Nanobody design against a mussel L-dopachrome isomerase

The target is L-dopachrome isomerase from the freshwater mussel family Unionidae. The site lies on two helices and their neighboring loops, where hydrophobic side chains sit among polar and charged ones.

Target sequence: MTLTHVTVVLRTNVPPESIQKEFLSKMTTFISNLFGAETGNVVVELHTNIQMMRAGSTSPMINMNVHHNSDKVGTAKVELAGSIAQFLSREISMPFDRTQVLFFDTRKCS

Starting nanobody: DVQLQESGGGLVQAGGSLRLSCAASGSVYDFIIMGWWRQAPGKEREFVARIADMKSPLLADSVKGRFTISIDSAENTLALQMNRLKPEDTAVYYCFATPRDVYWGQGTQVTVSS

The predicted pose of the binder on its target:
């Protein structure tokens, strides 16, 4: 009924030089296919060189916030986060155990 | 490079069924997502279905309850079972797979007559 919109915000301590120039477009297409959202309804925001620490370590890490209006996320969070972490592992060598993905339903946060 | 080959399209009467297949030259276990988009003449492409991590299906609302997506690991293919077809399902159906880059098949025509 409602078109699916997804905005993803990625924050990472890796430098921009570690991330290929096509990353924004590849992530856009990945999110489009993962959520069934047209690319015109996907926003990707990437922040690199962020001072971050997890579990006392500054090793490579990434926090990703997924803002969505999809009914399908609530029961599939673990699976969706796993697919995203696999993509990030392949594209930027991000360790699975240092990848955090949080989901926010925008219909509840106006 | 990965090659994707669709098959199973054709002409069918409304209410009928078709099963599309997508054969991959690489192992389907190497893909994060496989799925289908479709495009009718003069329209924007439309999401149909995808399967993530070989087990997590998502179907568009317009096909939910009528279409089923699955992977046949023995045949190394992605399948789309399309039941209770309607004229509005008429389109070229494109298979895709998403490892590092997105790979697309050439498309297969599905025509549903009334």
């Amino acid at each position: 009924m409602t078109l699916t919109h997804v905005t993803v915000v990625l924050r990472t301590n890796v430098p921009p030089e570690s991330i290929q120039k096509e990353f924004l477009s590849k992530m856009t297409t990945f999110i489009s296919n993962l959520f069934g959202a047209e690319t015109g309804n996907v926003v990707v925001e990437l922040h690199t060189n962020i001072q971050m620490m997890r579990a006392g370590s500054t090793s490579p890490m990434i926090n990703m916030n997924v803002h969505h209006n999809s009914d399908k996320v609530g029961t599939a969070k673990v699976e969706l986060a796993g697919s995203i972490a696999q993509f990030l592992s392949r594209e930027i060598s991000m360790p699975f155990d240092r990848t955090q993905v949080l989901f926010f339903d925008t219909r509840k946060c106006s | 490079d990965v090659q994707l080959q669709e098959s199973g399209g054709g002409l069918v009467q409304a209410g009928g069924s078709l099963r599309l297949s997508c054969a991959a030259s690489g192992s389907v276990y190497d893909f994060i997502i496989m799925g289908w988009w479709r495009q009718a003449p003069g329209k924007e492409r439309e999401f149909v279905a995808r399967i993530a991590d070989m087990k997590s299906p998502l179907l568009a609302d317009s096909v939910k309850g009528r279409f089923t997506i699955s992977i046949d690991s023995a045949e190394n293919t992605l399948a789309l079972q399309m039941n209770r077809l309607k004229p509005e399902d008429t389109a070229v159906y494109y298979c895709f797979a998403t490892p590092r880059d997105v790979y697309w098949g050439q498309g297969t025509q599905v025509t549903v007559s009334s």

Numbering is sequential along each chain rather than by an antibody scheme. The structures and binding effects are all computed, and none has been tested experimentally. Each trial edits the template, the best binder so far, and is compared with it.

The binder's CDR1 residue Ile33 rests against the target's Phe30, Asn33 and Leu34. Does I33A disrupt association? Yes, severely, in the prediction. Alanine makes no lasting contact, and binder Asp30 loses its backbone hydrogen bond to target Arg90. Shortening the side chain probably leaves a hydrophobic gap.

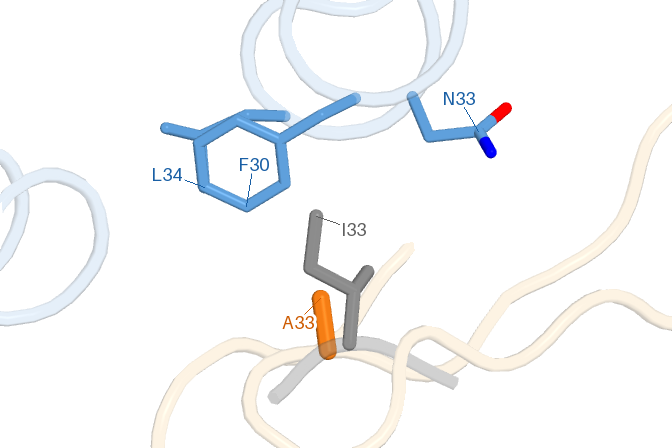
I33A beside target Phe30, Asn33 and Leu34, with the old side chain gray, the new one orange and target residues blue. These views use one predicted model apiece and draw its polar contacts as dashes; the description keeps to bonds found in a majority of the models.

Next door, binder Ile32 nestles among the target's Phe30, Ser83, Gln86, Phe87 and Arg90. What is the expected outcome of I32E? Probably much diminished binding. No reliable bound arrangement emerges. Although Arg90 offers an opposite charge, burying a carboxylate beside aromatic rings is likely costly.

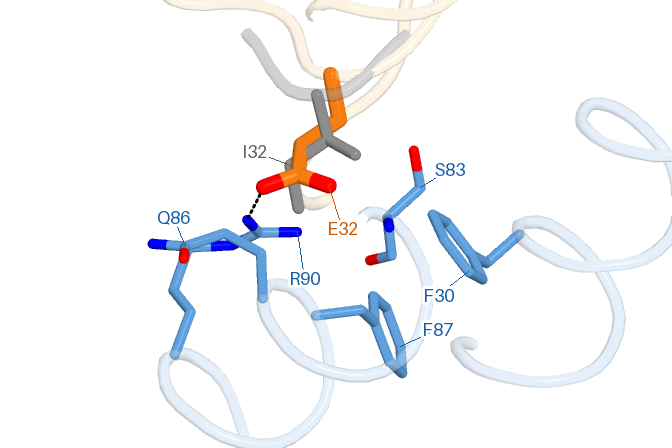
I32E with target Phe30, Ser83, Gln86, Phe87 and Arg90.

Binder Ser56 in CDR2 touches target Glu79, while Asp101 in CDR3 forms a salt bridge with target Lys26. Would S56I+D101P change binding? Yes, it is predicted to be far weaker. Isoleucine still meets Glu79, but proline has no stable partner. The lost salt bridge is a plausible cause, though the edits cannot be separated.

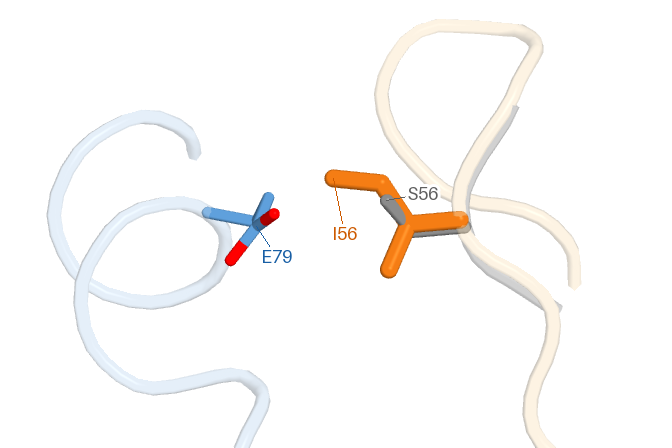
S56I next to target Glu79.

Binder Ile32 still lies between the target's helices, against Phe30 and Phe87. Is the I32R variant a stronger binder? No, it is modeled as much weaker, with no dependable placement on the target. Both charges fare badly here, suggesting that this pocket needs a nonpolar occupant.

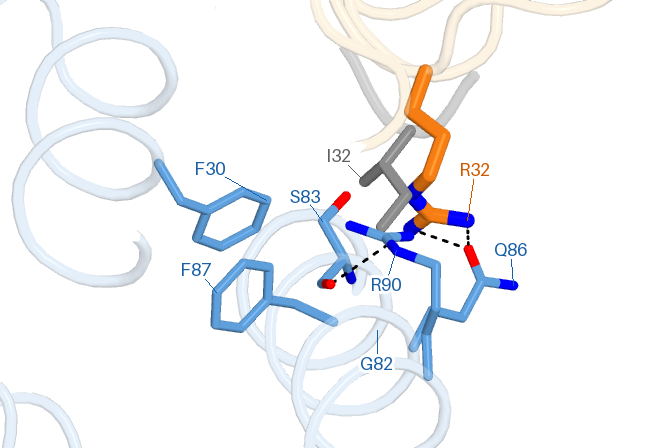
I32R among target Phe30, Gly82, Ser83, Gln86, Phe87 and Arg90.

Consider I33F, at the binder's contact with target Phe30, Asn33 and Leu34. Would you keep it or drop it? Drop it; predicted binding suffers greatly. The complex cannot be modeled with confidence, perhaps because a rigid ring is too bulky for this space.

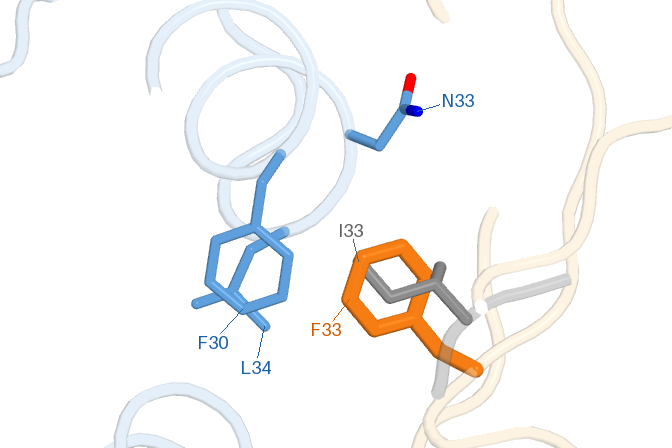
I33F near target Phe30, Asn33 and Leu34.

I33L changes the same isoleucine, facing the same target residues. Say whether it raises binding. It does in the model, and the variant becomes the template. Leucine retains those partners, and binder Leu59 gains a backbone hydrogen bond to target Lys72. Its different branching may fit the surface more comfortably.

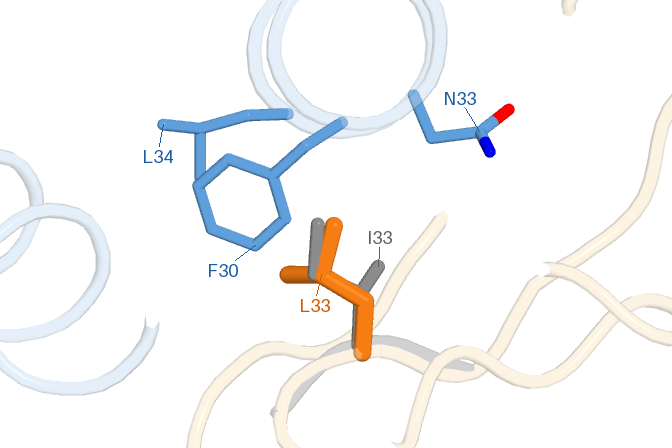
I33L against target Phe30, Asn33 and Leu34.

L33F+L59Y replaces both that leucine and the CDR2 residue whose backbone bonds to target Lys72. Does the pair disrupt association? Yes, it is predicted to do so badly, and no convincing complex forms. Phenylalanine at 33 is already suspect, so this says little about tyrosine at 59.

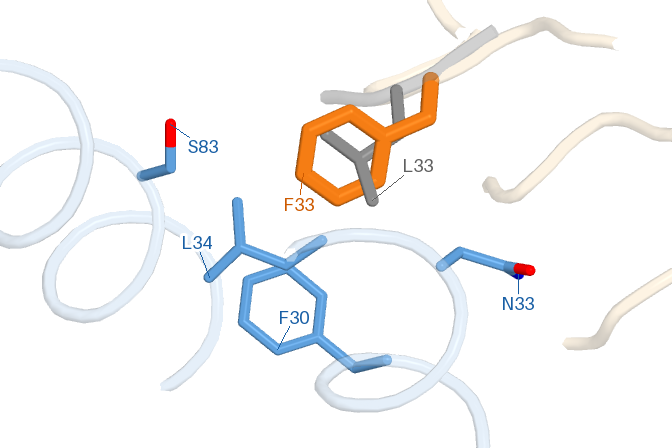
L33F with target Phe30, Asn33, Leu34 and Ser83.

Binder Leu33 covers target Phe30, Asn33 and Leu34, whereas Ala52 in CDR2 only grazes target Ser83. What is the expected outcome of L33A+A52M? Probably improved binding, and both edits enter the template. Ala33 just brushes Leu34 and the Leu59 hydrogen bond disappears, but Met52 reaches the target's Leu34, Glu79, Leu80 and Ser83. Methionine may supply from another direction the hydrophobic cover that alanine gives up.

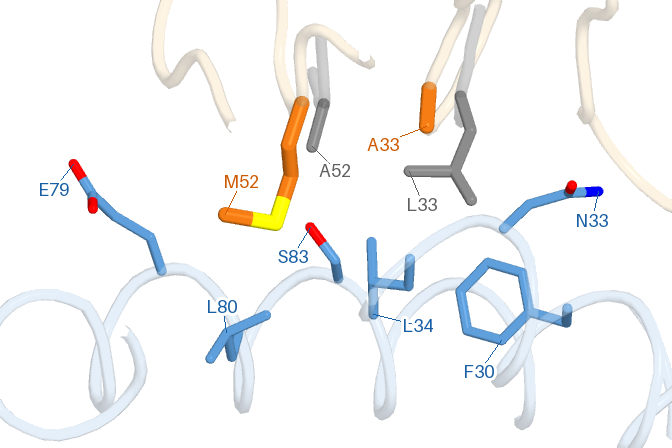
A52M and L33A with target Phe30, Asn33, Leu34, Glu79, Leu80 and Ser83.

Binder Leu58 in CDR2 leans on target Phe35 and Lys72. Would L58F bind any differently from the template? Yes, far more weakly by prediction. Its position on the target becomes uncertain. The ring may suit this spot less well than leucine's smaller, more adaptable shape.

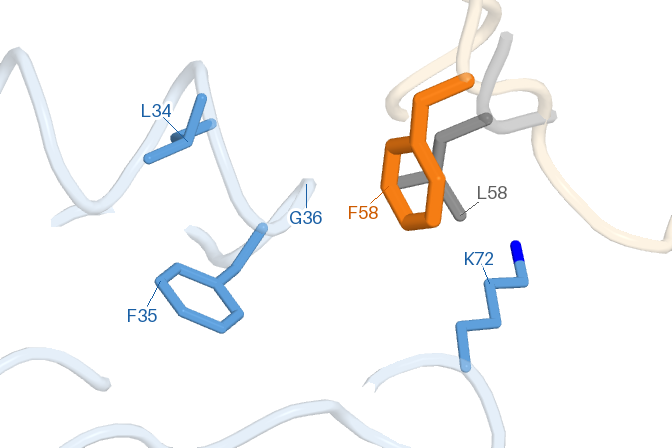
L58F beside target Leu34, Phe35, Gly36 and Lys72.

Binder Val102 in CDR3 contacts target Thr29. Is the V102S variant a stronger binder? No, it is computed to be much weaker. Serine merely skims target Arg90, whose hydrogen bond switches from the backbone of binder Asp30 to that of Pro99. Losing the valine contact may let the loop shift unfavorably in this template.

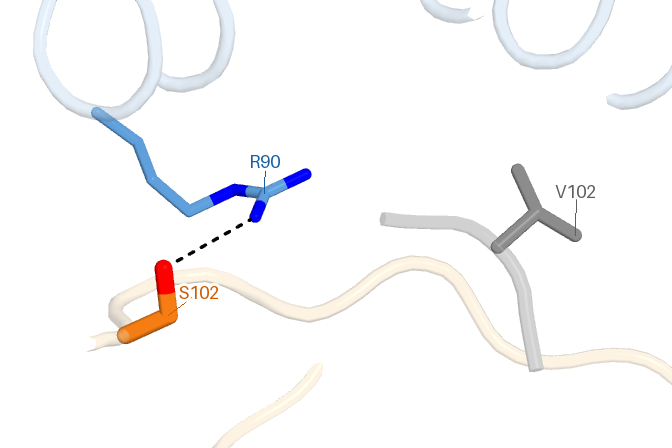
V102S near target Arg90, with the old binder laid onto the new pose.

Binder Arg100 in CDR3 makes only glancing contact with target Gln20, Phe87, Arg90 and Glu91. Would you keep R100V or drop it? Keep it as the new template; predicted binding improves. Valine settles against Phe87, Arg90 and Glu91, and binder Pro99 gains a backbone hydrogen bond to Arg90. A compact, neutral side chain probably fits more closely and removes repulsion from Arg90.

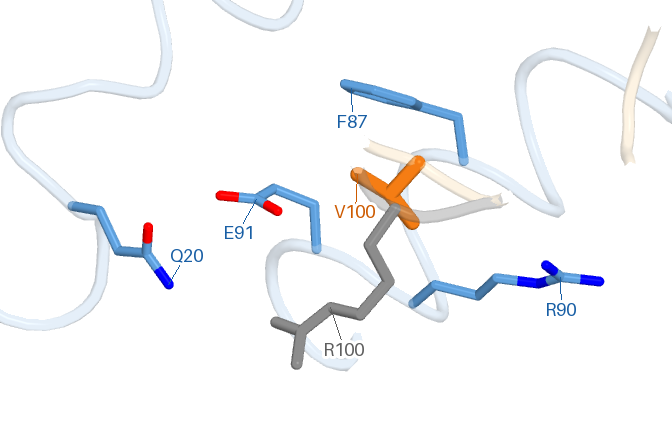
R100V with target Gln20, Phe87, Arg90 and Glu91.

L58F now returns in the updated template, where leucine still meets target Phe35 and Lys72. Say whether it raises binding. It doesn't; modeled binding falls. This time phenylalanine keeps both partners, so the contacts alone do not explain the loss.

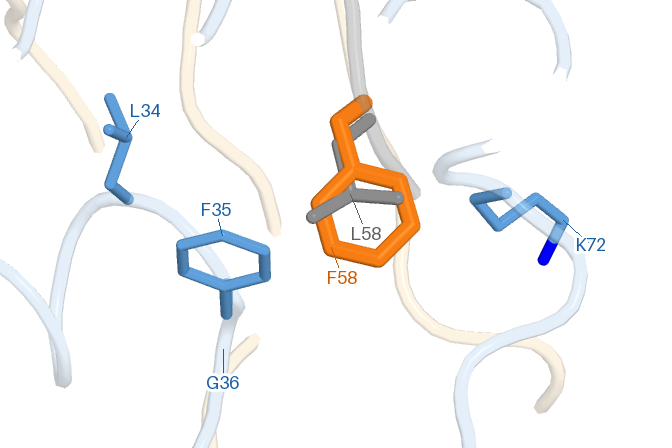
L58F with target Leu34, Phe35, Gly36 and Lys72.

Binder Met52 spans the target's Leu34, Glu79, Leu80 and Ser83. Does M52G disrupt association? Yes, the predicted disruption is large, leaving no trustworthy binding arrangement. Glycine likely empties the hydrophobic patch and may also loosen CDR2.

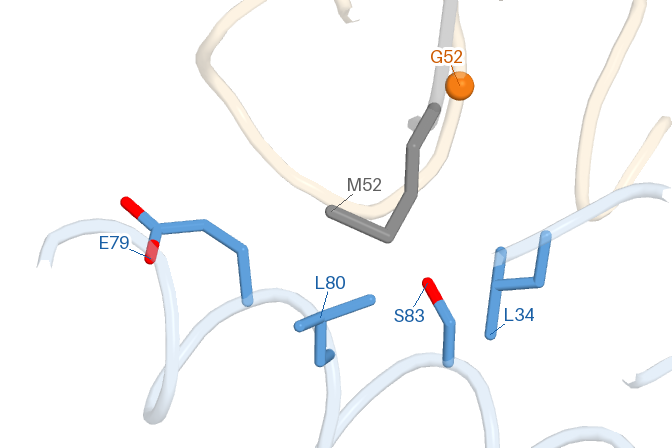
M52G near target Leu34, Glu79, Leu80 and Ser83, with the variant laid onto the earlier design's pose.

In the binder, CDR1's Tyr29 has no regular partner, Ser56 lightly touches target Glu79, and Leu58 meets target Phe35 and Lys72. What is the expected outcome of Y29S+S56Y+L58F? Probably greatly diminished binding. Ser29 remains unengaged, Tyr56 lies against Glu79 and Phe58 keeps leucine's partners, while CDR3 loses its hydrogen bond to target Arg90 and Val100 leaves target Phe87. L58F is unfavorable alone, but the others may add to the cost.

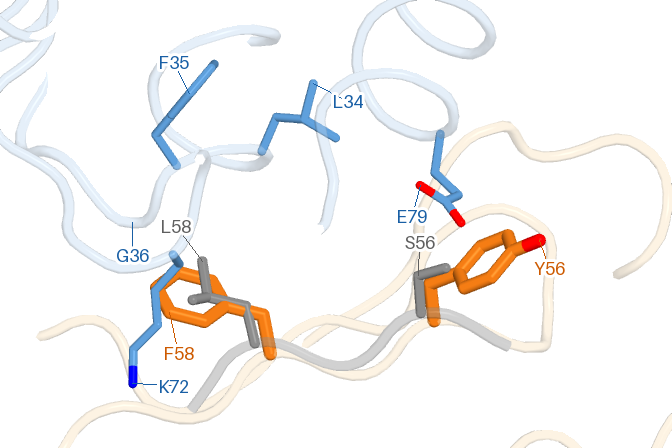
L58F and S56Y with target Leu34, Phe35, Gly36, Lys72 and Glu79.

M52A replaces the methionine lying across target Leu34, Glu79, Leu80 and Ser83. Would it change binding? Yes, the prediction is weaker binding. Alanine hardly reaches Leu34 and Ser83, and binder Pro99 loses its bond to target Arg90. New hydrogen bonds from binder Asp53 to Ser83 and Ser56 to Glu79 apparently cannot compensate. This single edit shows that Met52 matters when position 33 is alanine.

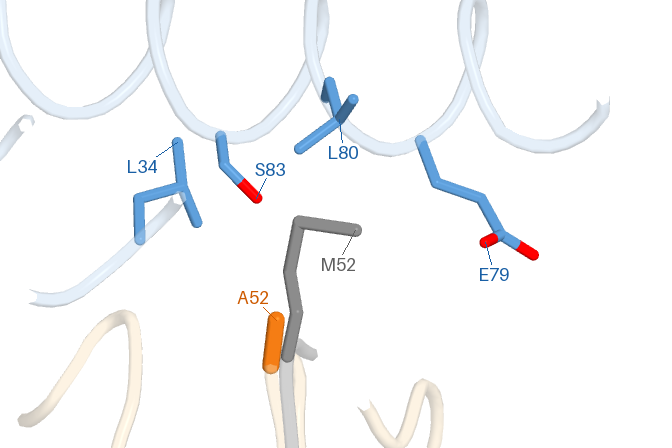
M52A beside target Leu34, Glu79, Leu80 and Ser83.

Binder Met52 covers the target's Leu34 and Leu80, Leu58 meets its Phe35 and Lys72, and CDR3's Thr98 grazes its Phe30. Is M52L+L58M+T98F a stronger binder? No, it is predicted to be far weaker. Leu52 and Met58 retain the old partners, and Phe98 reaches target Thr29, Phe30 and Asn33. However, binder Val100 leaves target Phe87 and Glu91, and binder Asp61 approaches the like-charged target Asp71. The ring might displace CDR3, but no edit is isolated.

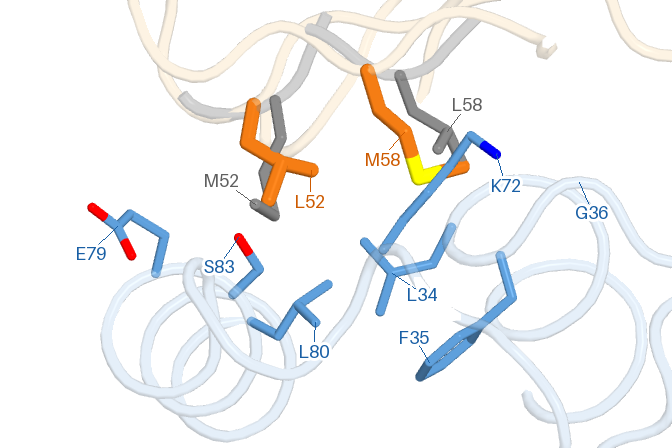
M52L and L58M with target Leu34, Phe35, Gly36, Lys72, Glu79, Leu80 and Ser83.

Binder Asp53 in CDR2 and Tyr103 in CDR3 have no consistent target contacts, while Val102 touches target Thr29. Would you keep D53N+V102S+Y103S or drop it? Keep all three; predicted binding improves. Asn53 hydrogen-bonds to target Glu79 and Ser83, and binder Ser56 also bonds to Glu79. Neither new serine engages the target, and the contacts from Pro99 to Arg90 and Val100 to Phe87 lapse. Replacing an acid with an amide near Glu79 plausibly helps, though credit belongs to the set. Notably, it includes V102S, which was costly alone in an earlier template.

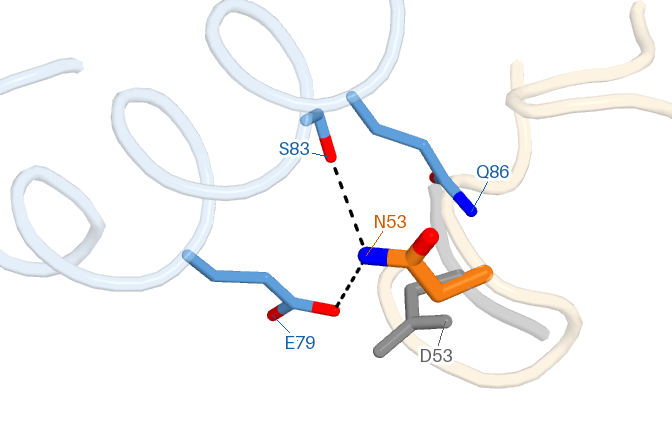
D53N with target Glu79, Ser83 and Gln86.

This variant is the best overall, with a confidently modeled interface and much stronger predicted binding than the start. It carries I33A+A52M+D53N+R100V+V102S+Y103S.

Final nanobody: DVQLQESGGGLVQAGGSLRLSCAASGSVYDFIAMGWWRQAPGKEREFVARIMNMKSPLLADSVKGRFTISIDSAENTLALQMNRLKPEDTAVYYCFATPVDSSWGQGTQVTVSS

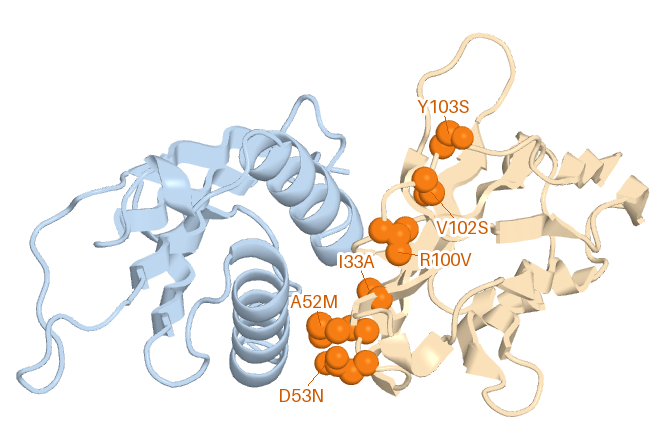
The final complex, with the target pale blue, the binder pale orange and side chains that differ from the start as orange spheres.

The predictions favor well-fitted aliphatic side chains on this target's hydrophobic patches: binder Ile32 against target Phe30 and Phe87, Met52 over Leu34 and Leu80, and Leu58 beside Phe35. Binder position 33 does well as leucine, or as alanine when Met52 is present. Valine is preferred to arginine at 100, although its contacts vary.

Around these patches, the favored design places neutral hydrogen-bonding residues, Asn53 and Ser56, by target Glu79. It also retains salt bridges from binder Asp101 and Asp61 to target Lys26 and Lys72, and hydrogen bonds from binder Asp30, Trp37 and Arg50 to target Arg90, Asn33 and the Leu34 backbone, respectively. The models argue against charge at binder position 32, phenylalanine at 33 or 58, and small side chains at both 33 and 52 together.